# Reading a nanobody interface on a RelE/StbE toxin

A phenylalanine projecting from a helix sits at the center of this site, with a leucine, an isoleucine and a glutamate close by. The target is a bacterial type II toxin-antitoxin mRNA interferase of the RelE/StbE family, and the binder is a 126-residue nanobody.

Target sequence: MAFLLADSFQASLEKLNGDEQKAAKLAAFELQINPANPGLQCHRLDNIKDKNFWSARASRDIRLIFHRVEGSVMLCYVGHHDPLLRLGLASQDRNPSCNRPGPDR

Starting nanobody: QVQLVESGGGLVQAGGSLRLSCAVSGRTAETLALGWFRQAPGKEREFVATITTLSDSTLYADSVKGRFTISRDTAKNMVFLQMNSLKIEDTALYYCAVETVLTDSTPRDPNGYDYWGQGTQVTVSS

Folding the sequences together gives this model.
């Protein structure tokens, strides 16, 4: 199982305060080990053309957005759970992009 | 800075049991997971088990699943490895480790863990 951190995830994480970052990191690590943990409330994002995007709960106000395909999970974004986060994903994303660190980077 | 001190190693006959302890101290607030690794002479350090701090979710190497149990006491900042049905191939230096930084490494990869203890020797005899 590959577990990857996209550049977009790192950038969005840096915008959170210290307590929010800690919650995000704890949830991200739990997602690696036990994605079925009920506290993560993992669910697919159904309003996006790419059906491989998922959301997990890091705290009341903080969500992780990740992309899951065969044997691979990439953390794409983390942010406040408000209409603006949902609108941002929807407006970008009939096909959301996730800035994966790659050879070019 | 995090400090880790293992204890509980020793000599035990095959089929026997042993419980390892690891005392964790220092700046422990950022700890994401705690794990046990082992290294036999001439071999690479091998993943044994890990436990998350969020919900005590566990992961085991296939070679120890069903025989070893990782647990922790959050009030005492201790992590434990209960080892049952020990085999000669379990002979190794056992290390406690913590991960405080989220990385691309899997929980099975020793490179994802940023603080390490000195190790405690476990020797299983026939």
């Amino acid at each position: 199982m590959a577990f990857l951190l996209a550049d977009s995830f790192q950038a969005s994480l840096e915008k959170l305060n210290g307590d929010e970052q800690k919650a995000a990191k704890l949830a991200a690590f739990e997602l690696q080990i036990n994605p079925a943990n009920p506290g993560l409330q993992c669910h697919r994002l159904d309003n996006i053309k790419d059906k491989n995007f998922w959301s997990a709960r890091a705290s009341r106000d903080i969500r992780l957005i990740f992309h899951r395909v065969e044997g691979s999970v990439m953390l794409c974004y983390v942010g406040h759970h408000d209409p603006l986060l949902r609108l941002g994903l929807a407006s970008q994303d009939r096909n959301p992009s996730c800035n994966r660190p790659g050879p070019d980077r | 800075q995090v400090q880790l001190v293992e204890s509980g190693g020793g000599l035990v006959q095959a089929g026997g049991s042993l419980r390892l302890s690891c005392a964790v101290s220092g700046r422990t607030a950022e700890t994401l997971a705690l794990g046990w690794f082992r290294q036999a002479p001439g071999k690479e350090r091998e993943f044994v088990a890990t436990i998350t701090t969020l919900s005590d979710s566990t992961l085991y190497a296939d070679s120890v699943k069903g025989r070893f149990t990782i647990s922790r006491d959050t009030a005492k900042n201790m992590v434990f490895l209960q080892m049952n049905s020990l085999k000669i191939e379990d002979t190794a230096l056992y290390y406690c480790a913590v991960e405080t930084v989220l990385t691309d490494s899997t929980p099975r990869d020793p490179n994802g863990y940023d603080y390490w203890g000195q190790g405690t020797q476990v020797t299983v005899s026939s």

All structures and binding effects here come from computational prediction, with nothing measured. Numbering is sequential along each chain, not a standard antibody scheme.

That phenylalanine is the target's F29, and all three CDRs touch it. Each variant is built on the incumbent, meaning the best design so far, and compared with it. Replacements are always in the binder.

## 1. Positions 52 and 55

This variant combines T to Q at position 52 with S to K at position 55, both in CDR2. T52 rests against the target's F29, E30 and I33 and hydrogen bonds to E30, while S55 hydrogen bonds to its E30 and N37.

The predicted effect on binding is strongly detrimental. No reliable bound arrangement emerges. Longer side chains may not fit where short hydroxyls reach E30, but neither replacement can be blamed individually.

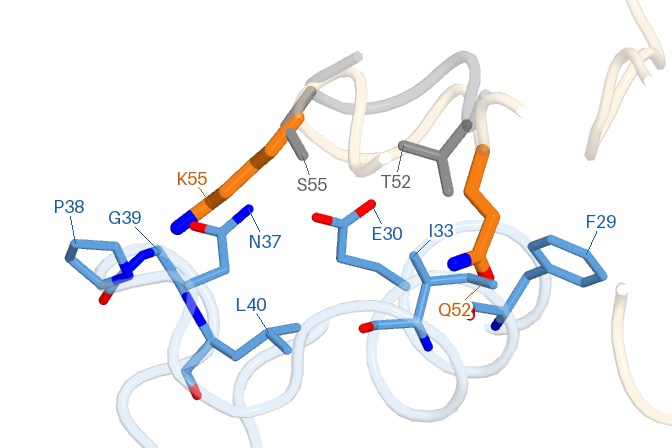
Q52 and K55 overlaid on the earlier pose near target F29, E30, I33 and N37, with old side chains gray, new ones orange and target residues blue. Dashes in these pictures mark polar contacts in a single prediction; the text goes by what most predictions agree on, which may be fewer bonds.

## 2. Positions 54 and 107

Here the replacements are L to R at position 54 in CDR2 and P to G at position 107 in CDR3. L54 lies against the target's L26 and E30, and P107 against its F29 and I33.

Binding is expected to fall far below the incumbent's, and the model cannot place the binder with confidence. Arginine brings charge to a hydrophobic contact, while glycine gives up proline's ring and rigidity. Either could be responsible.

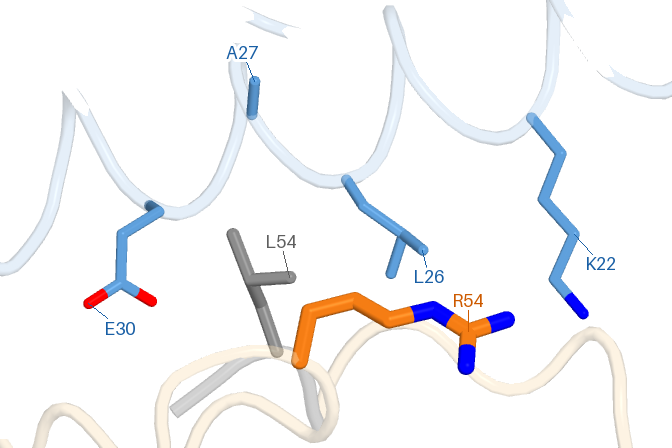
L to R at position 54, overlaid on the earlier pose beside target K22, L26, A27 and E30.

## 3. Position 53

The replacement is T to E at position 53 in CDR2, where threonine only grazes the target's L26.

Per the model, this probably boosts affinity, and the variant becomes the incumbent. E53 now packs against L26, plausibly because its longer carbon stem reaches the leucine while the charged tip stays in water.

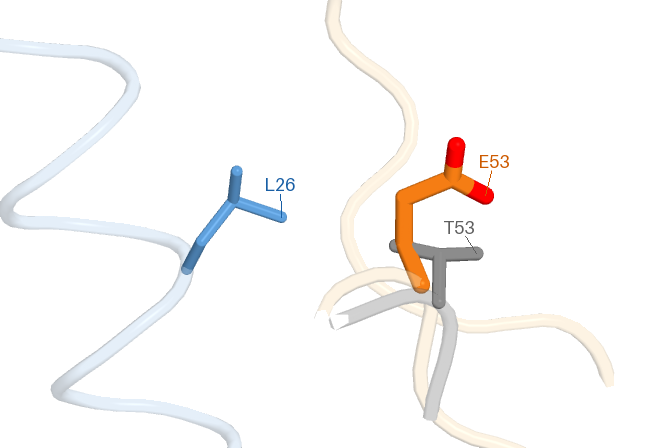
T to E at position 53, beside target L26.

## 4. Position 54

This variant makes L to K at position 54, changing the leucine that touches the target's L26 and E30.

The binder is predicted to underperform the incumbent badly, with no trustworthy pose. Pairing lysine with E30 looks attractive on paper, but hydrophobic cover for L26 seems to matter more. The target's nearby K22 may also repel a positive charge.

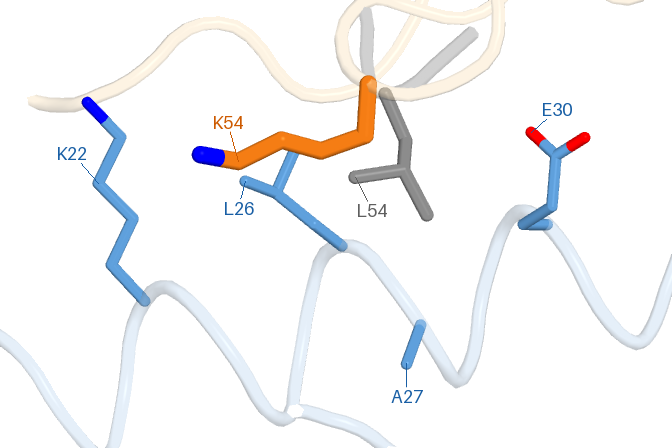
L to K at position 54, overlaid on the earlier pose near target K22, L26, A27 and E30.

## 5. Positions 53 and 99

E to T at position 53 restores the original threonine, alongside E to Y at position 99 in CDR3. E53 contacts the target's L26, and E99 its F29.

The computed effect on binding is favorable, making this the incumbent. T53 again barely reaches L26, and Y99 sits against F29. Since the tyrosine is now the only difference from the start, it earns the credit for the gain over that design. An aromatic ring presumably suits F29 better than a carboxylate does.

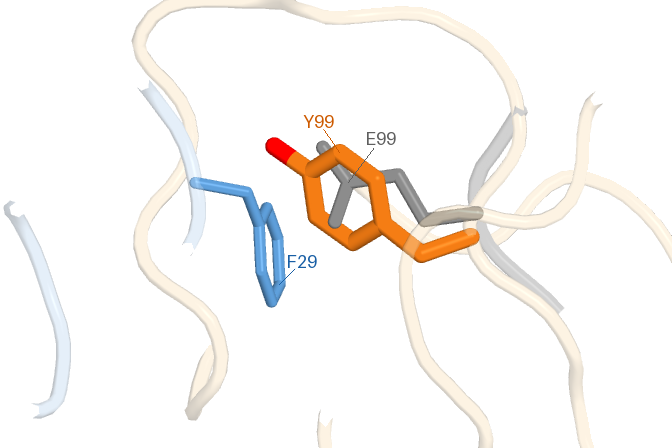
E to Y at position 99, beside target F29.

## 6. Position 59

The replacement is L to V at position 59. In the incumbent, this CDR2 leucine only brushes the target's I33.

Binding is expected to decrease, so L59 stays. V59 actually packs against I33, which means the contacts do not explain the loss.

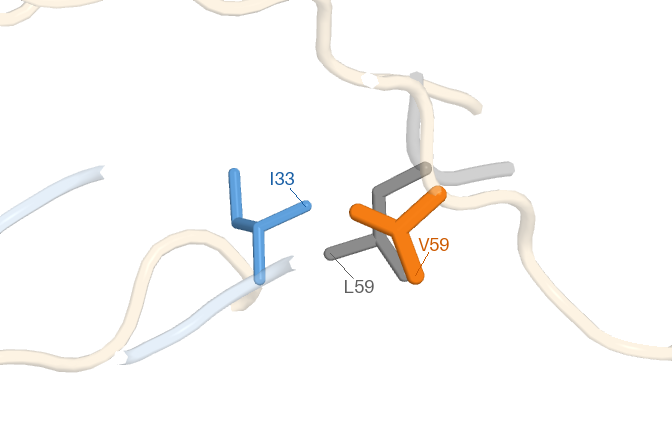
L to V at position 59, beside target I33.

## 7. Position 102

This variant has L to I at position 102 in CDR3. The leucine nestles among the target's L5, F9, K25 and A28.

The model suggests this greatly lowers affinity. I102 keeps K25 and A28 and picks up F29, but loses L5 and F9. Isoleucine branches closer to the backbone, so it probably cannot reach as deeply into this hydrophobic recess.

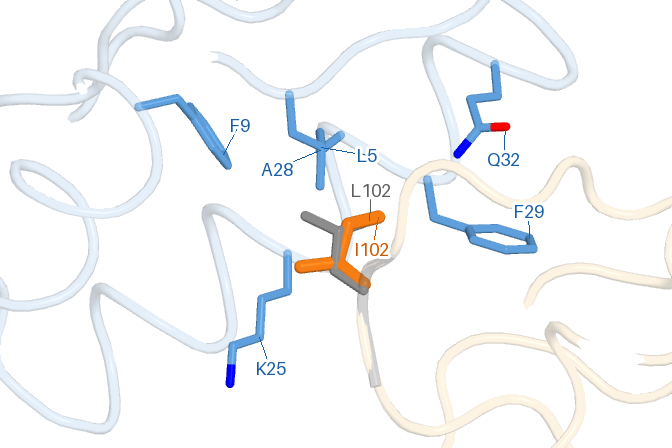
L to I at position 102, among target L5, F9, K25, A28 and F29.

## 8. Position 32

In CDR1, the replacement is L to Y at position 32. The binder's leucine lies along the target helix, touching K25, L26 and F29.

The variant is predicted to perform far below the incumbent, and no convincing complex forms in the model. Tyrosine is probably too bulky for a spot pressed this closely against the helix.

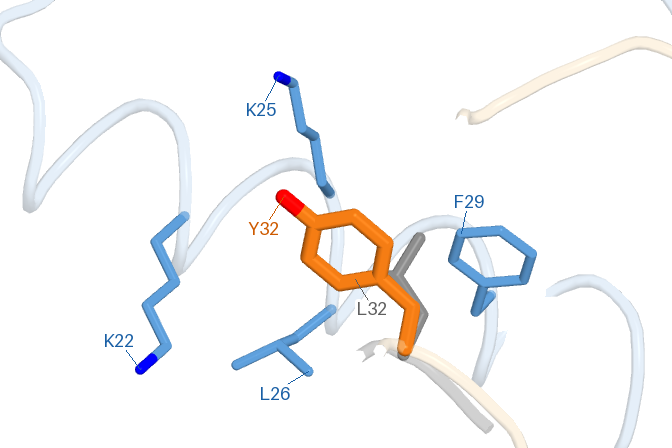
L to Y at position 32, near target K22, K25, L26 and F29.

## 9. Position 102

Here the change is L to Y at position 102, at the leucine contacting the target's L5, F9, K25 and A28.

The modelled effect on binding is severely detrimental, and the binder's placement becomes uncertain. Together with the isoleucine result, this suggests a recess selective for shape, which a large ring with a polar tip fits poorly.

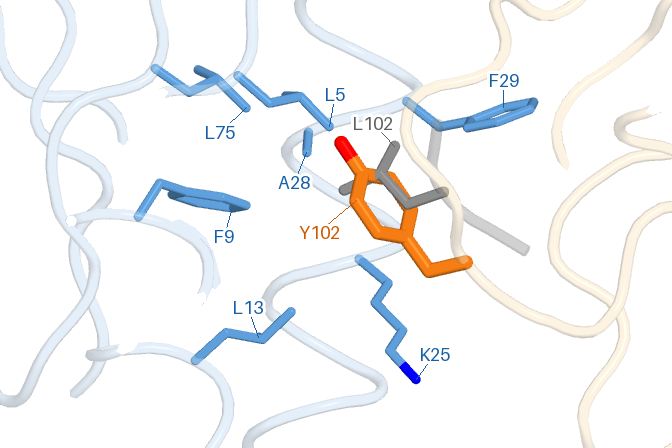
L to Y at position 102, with target L5, F9, L13, K25, A28, F29 and L75.

## 10. Position 52

This variant carries T to L at position 52. The threonine touches the target's F29 and I33 and hydrogen bonds to its E30.

Binding is expected to drop sharply. L52 packs against F29, E30 and I33 but cannot supply the hydrogen bond. Elsewhere, S55 loses its bond to target N37, and L102 leaves target L5. The position seems to need both small size and a hydroxyl, consistent with the earlier glutamine variant.

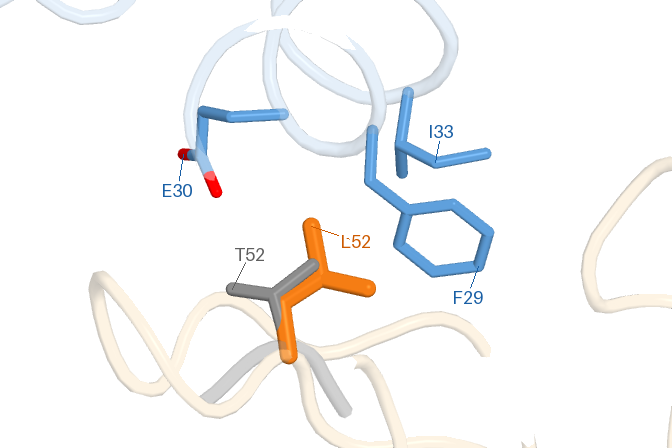
T to L at position 52, against target F29, E30 and I33.

## 11. Position 55

The replacement is S to H at position 55, whose hydroxyl bonds to the target's E30 and N37.

According to the model, this probably lowers affinity. H55 leans on those residues without hydrogen bonding. The loop also adjusts: L54 trades target E30 for A27, and S57 gains a bond to target N37. That apparently does not make up for losing a small, well-placed hydroxyl.

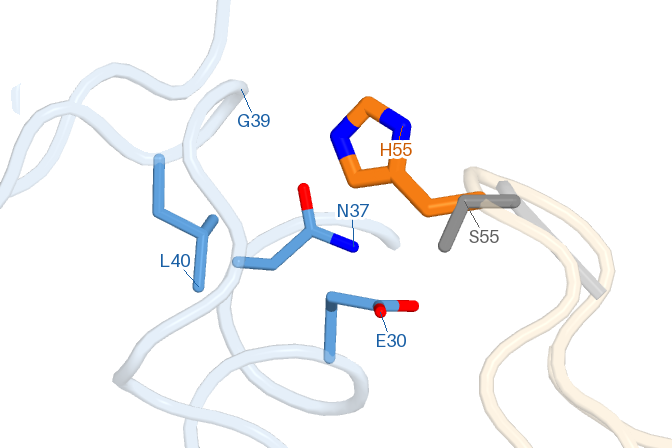
S to H at position 55, near target E30, N37, G39 and L40.

## 12. Position 57

This variant makes S to V at position 57 in CDR2. The serine hydrogen bonds to the target's E30 and N34 and also rests against N34.

The binder is predicted to underperform the incumbent. V57 packs against target I33 and N34, and L59 settles onto I33. However, the serine's bonds disappear, as do those from T52 to E30 and S55 to N37. The CDR2 hydroxyls appear to work as a network, and the added packing falls short of replacing it here.

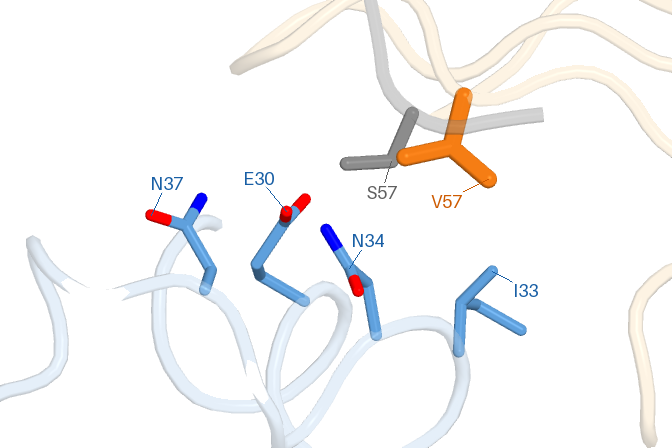
S to V at position 57, near target E30, I33, N34 and N37.

## 13. Position 104

The replacement is D to G at position 104 in CDR3. The aspartate bonds to the backbone of target L5 in the starting design, but in the incumbent it only skims the target's F3, L4 and L5.

The predicted effect on binding is favorable, and the variant takes over as incumbent. G104 lightly touches target F3, L5 and Q32, while neighboring S105 gains a backbone hydrogen bond to Q32. Glycine may let the loop settle closer, and it removes a charge from beside hydrophobic residues.

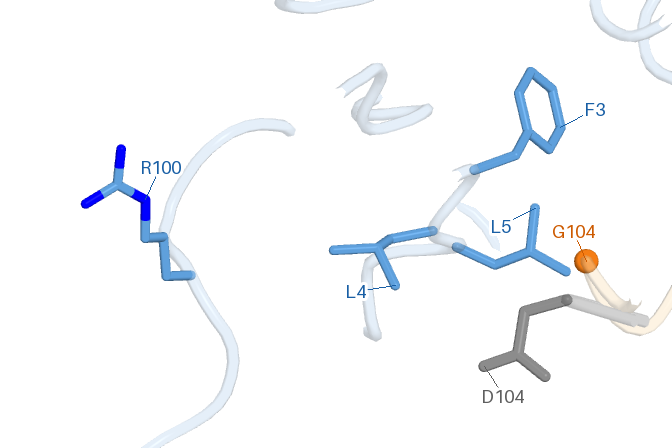
D to G at position 104, near target F3, L4 and L5.

## 14. Position 34

This variant has L to M at position 34, a CDR1 residue with no stable target contact.

Binding is expected to stay about level, so the incumbent remains. M34 makes no lasting contact either, as one might expect of a conservative change away from the interface.

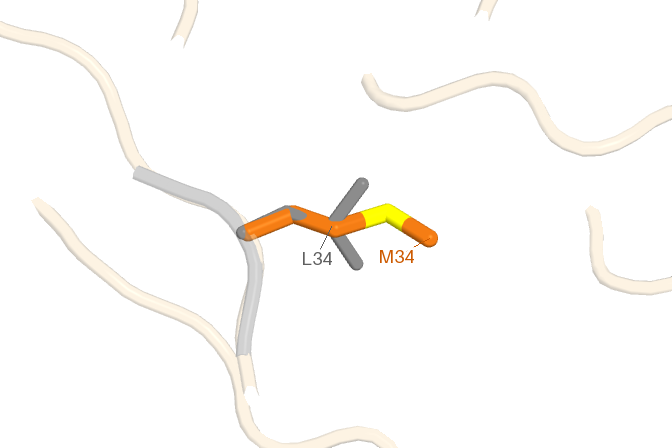
L to M at position 34, with no target residue close enough to draw.

## 15. Positions 54 and 107

L to Y at position 54 comes with P to M at position 107. L54 contacts the target's L26 and E30, and P107 now touches its F29, Q32 and I33.

Per the model, the pair probably lowers affinity substantially. Y54 keeps the leucine's partners, and M107 packs against F29 and I33 with a backbone hydrogen bond to Q32. Yet S105 loses its bond to Q32, and L102 loses target A28. CDR3 may shift without its proline, though the tyrosine's bulk could also contribute.

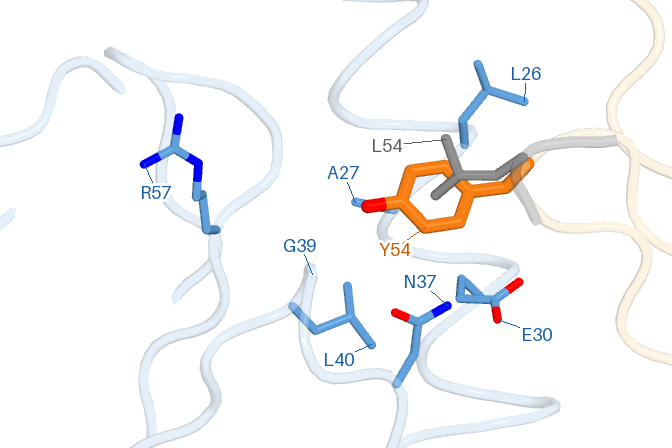
L to Y at position 54, near target L26, A27, E30 and N37.

## 16. Positions 54 and 57

This variant pairs L to M at position 54 with S to V at position 57. L54 lies against the target's L26 and E30, and S57 hydrogen bonds to its E30 and N34.

The binder is predicted to perform much like the incumbent, which is kept. M54 retains the leucine's contacts, and V57 packs against target I33 and N34. As before, the bonds from T52 to E30 and S55 to N37 vanish, and T52 also leaves I33. Methionine might offset valine's earlier cost, but position 104 has changed since then, so this is uncertain.

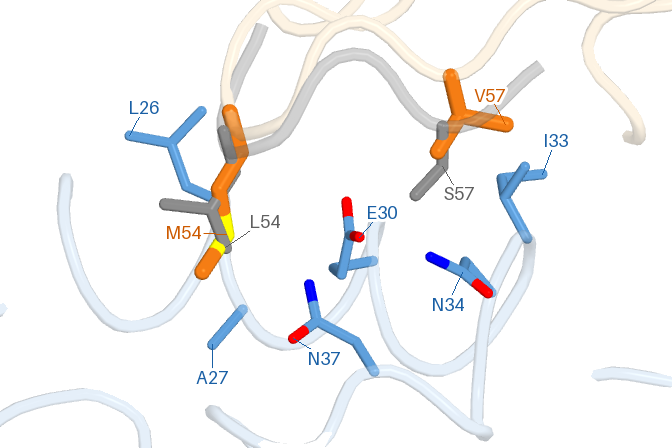
L to M at position 54 and S to V at position 57, near target L26, E30, I33, N34 and N37.

## What this target wants

The best design comes from variant 13 and carries E to Y at position 99 and D to G at position 104. It is predicted to bind far better than the start, with a confidently modelled interface.

Final nanobody: QVQLVESGGGLVQAGGSLRLSCAVSGRTAETLALGWFRQAPGKEREFVATITTLSDSTLYADSVKGRFTISRDTAKNMVFLQMNSLKIEDTALYYCAVYTVLTGSTPRDPNGYDYWGQGTQVTVSS

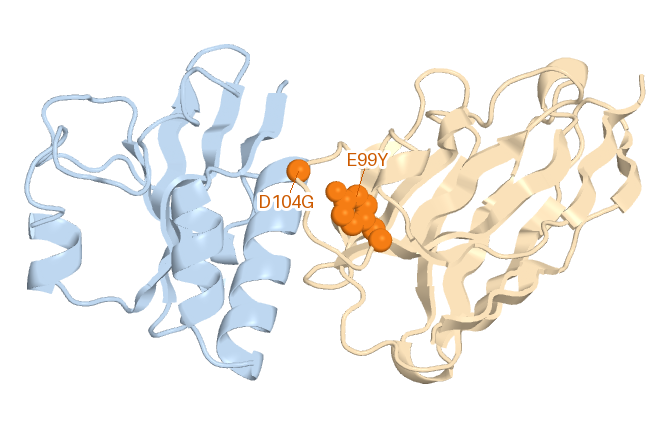
The final complex, with the target pale blue, the binder pale orange and side chains that differ from the start as orange spheres.

The predictions favor close, largely hydrophobic cover for the target's F29, supplied by the binder's L32, A33, T52, P107 and an aromatic Y99. They favor leucine specifically at 102, reaching the target's L5 and F9, and a nonpolar side chain at 54 against its L26, with methionine possibly tolerated.

Around the target's E30, N34 and N37, they favor small hydroxyls: T52, S55 and, less firmly, S57. Glycine suits position 104, where it accompanies the S105 backbone bond to target Q32. Glutamate at 53 helps in the starting background but is untested with Y99.

The changes to avoid, on these predictions, are tyrosine at 32 or 102, isoleucine at 102, larger side chains at 52 or 55, positive charge at 54 and valine at 59. P107 is safest kept, although it is never replaced on its own.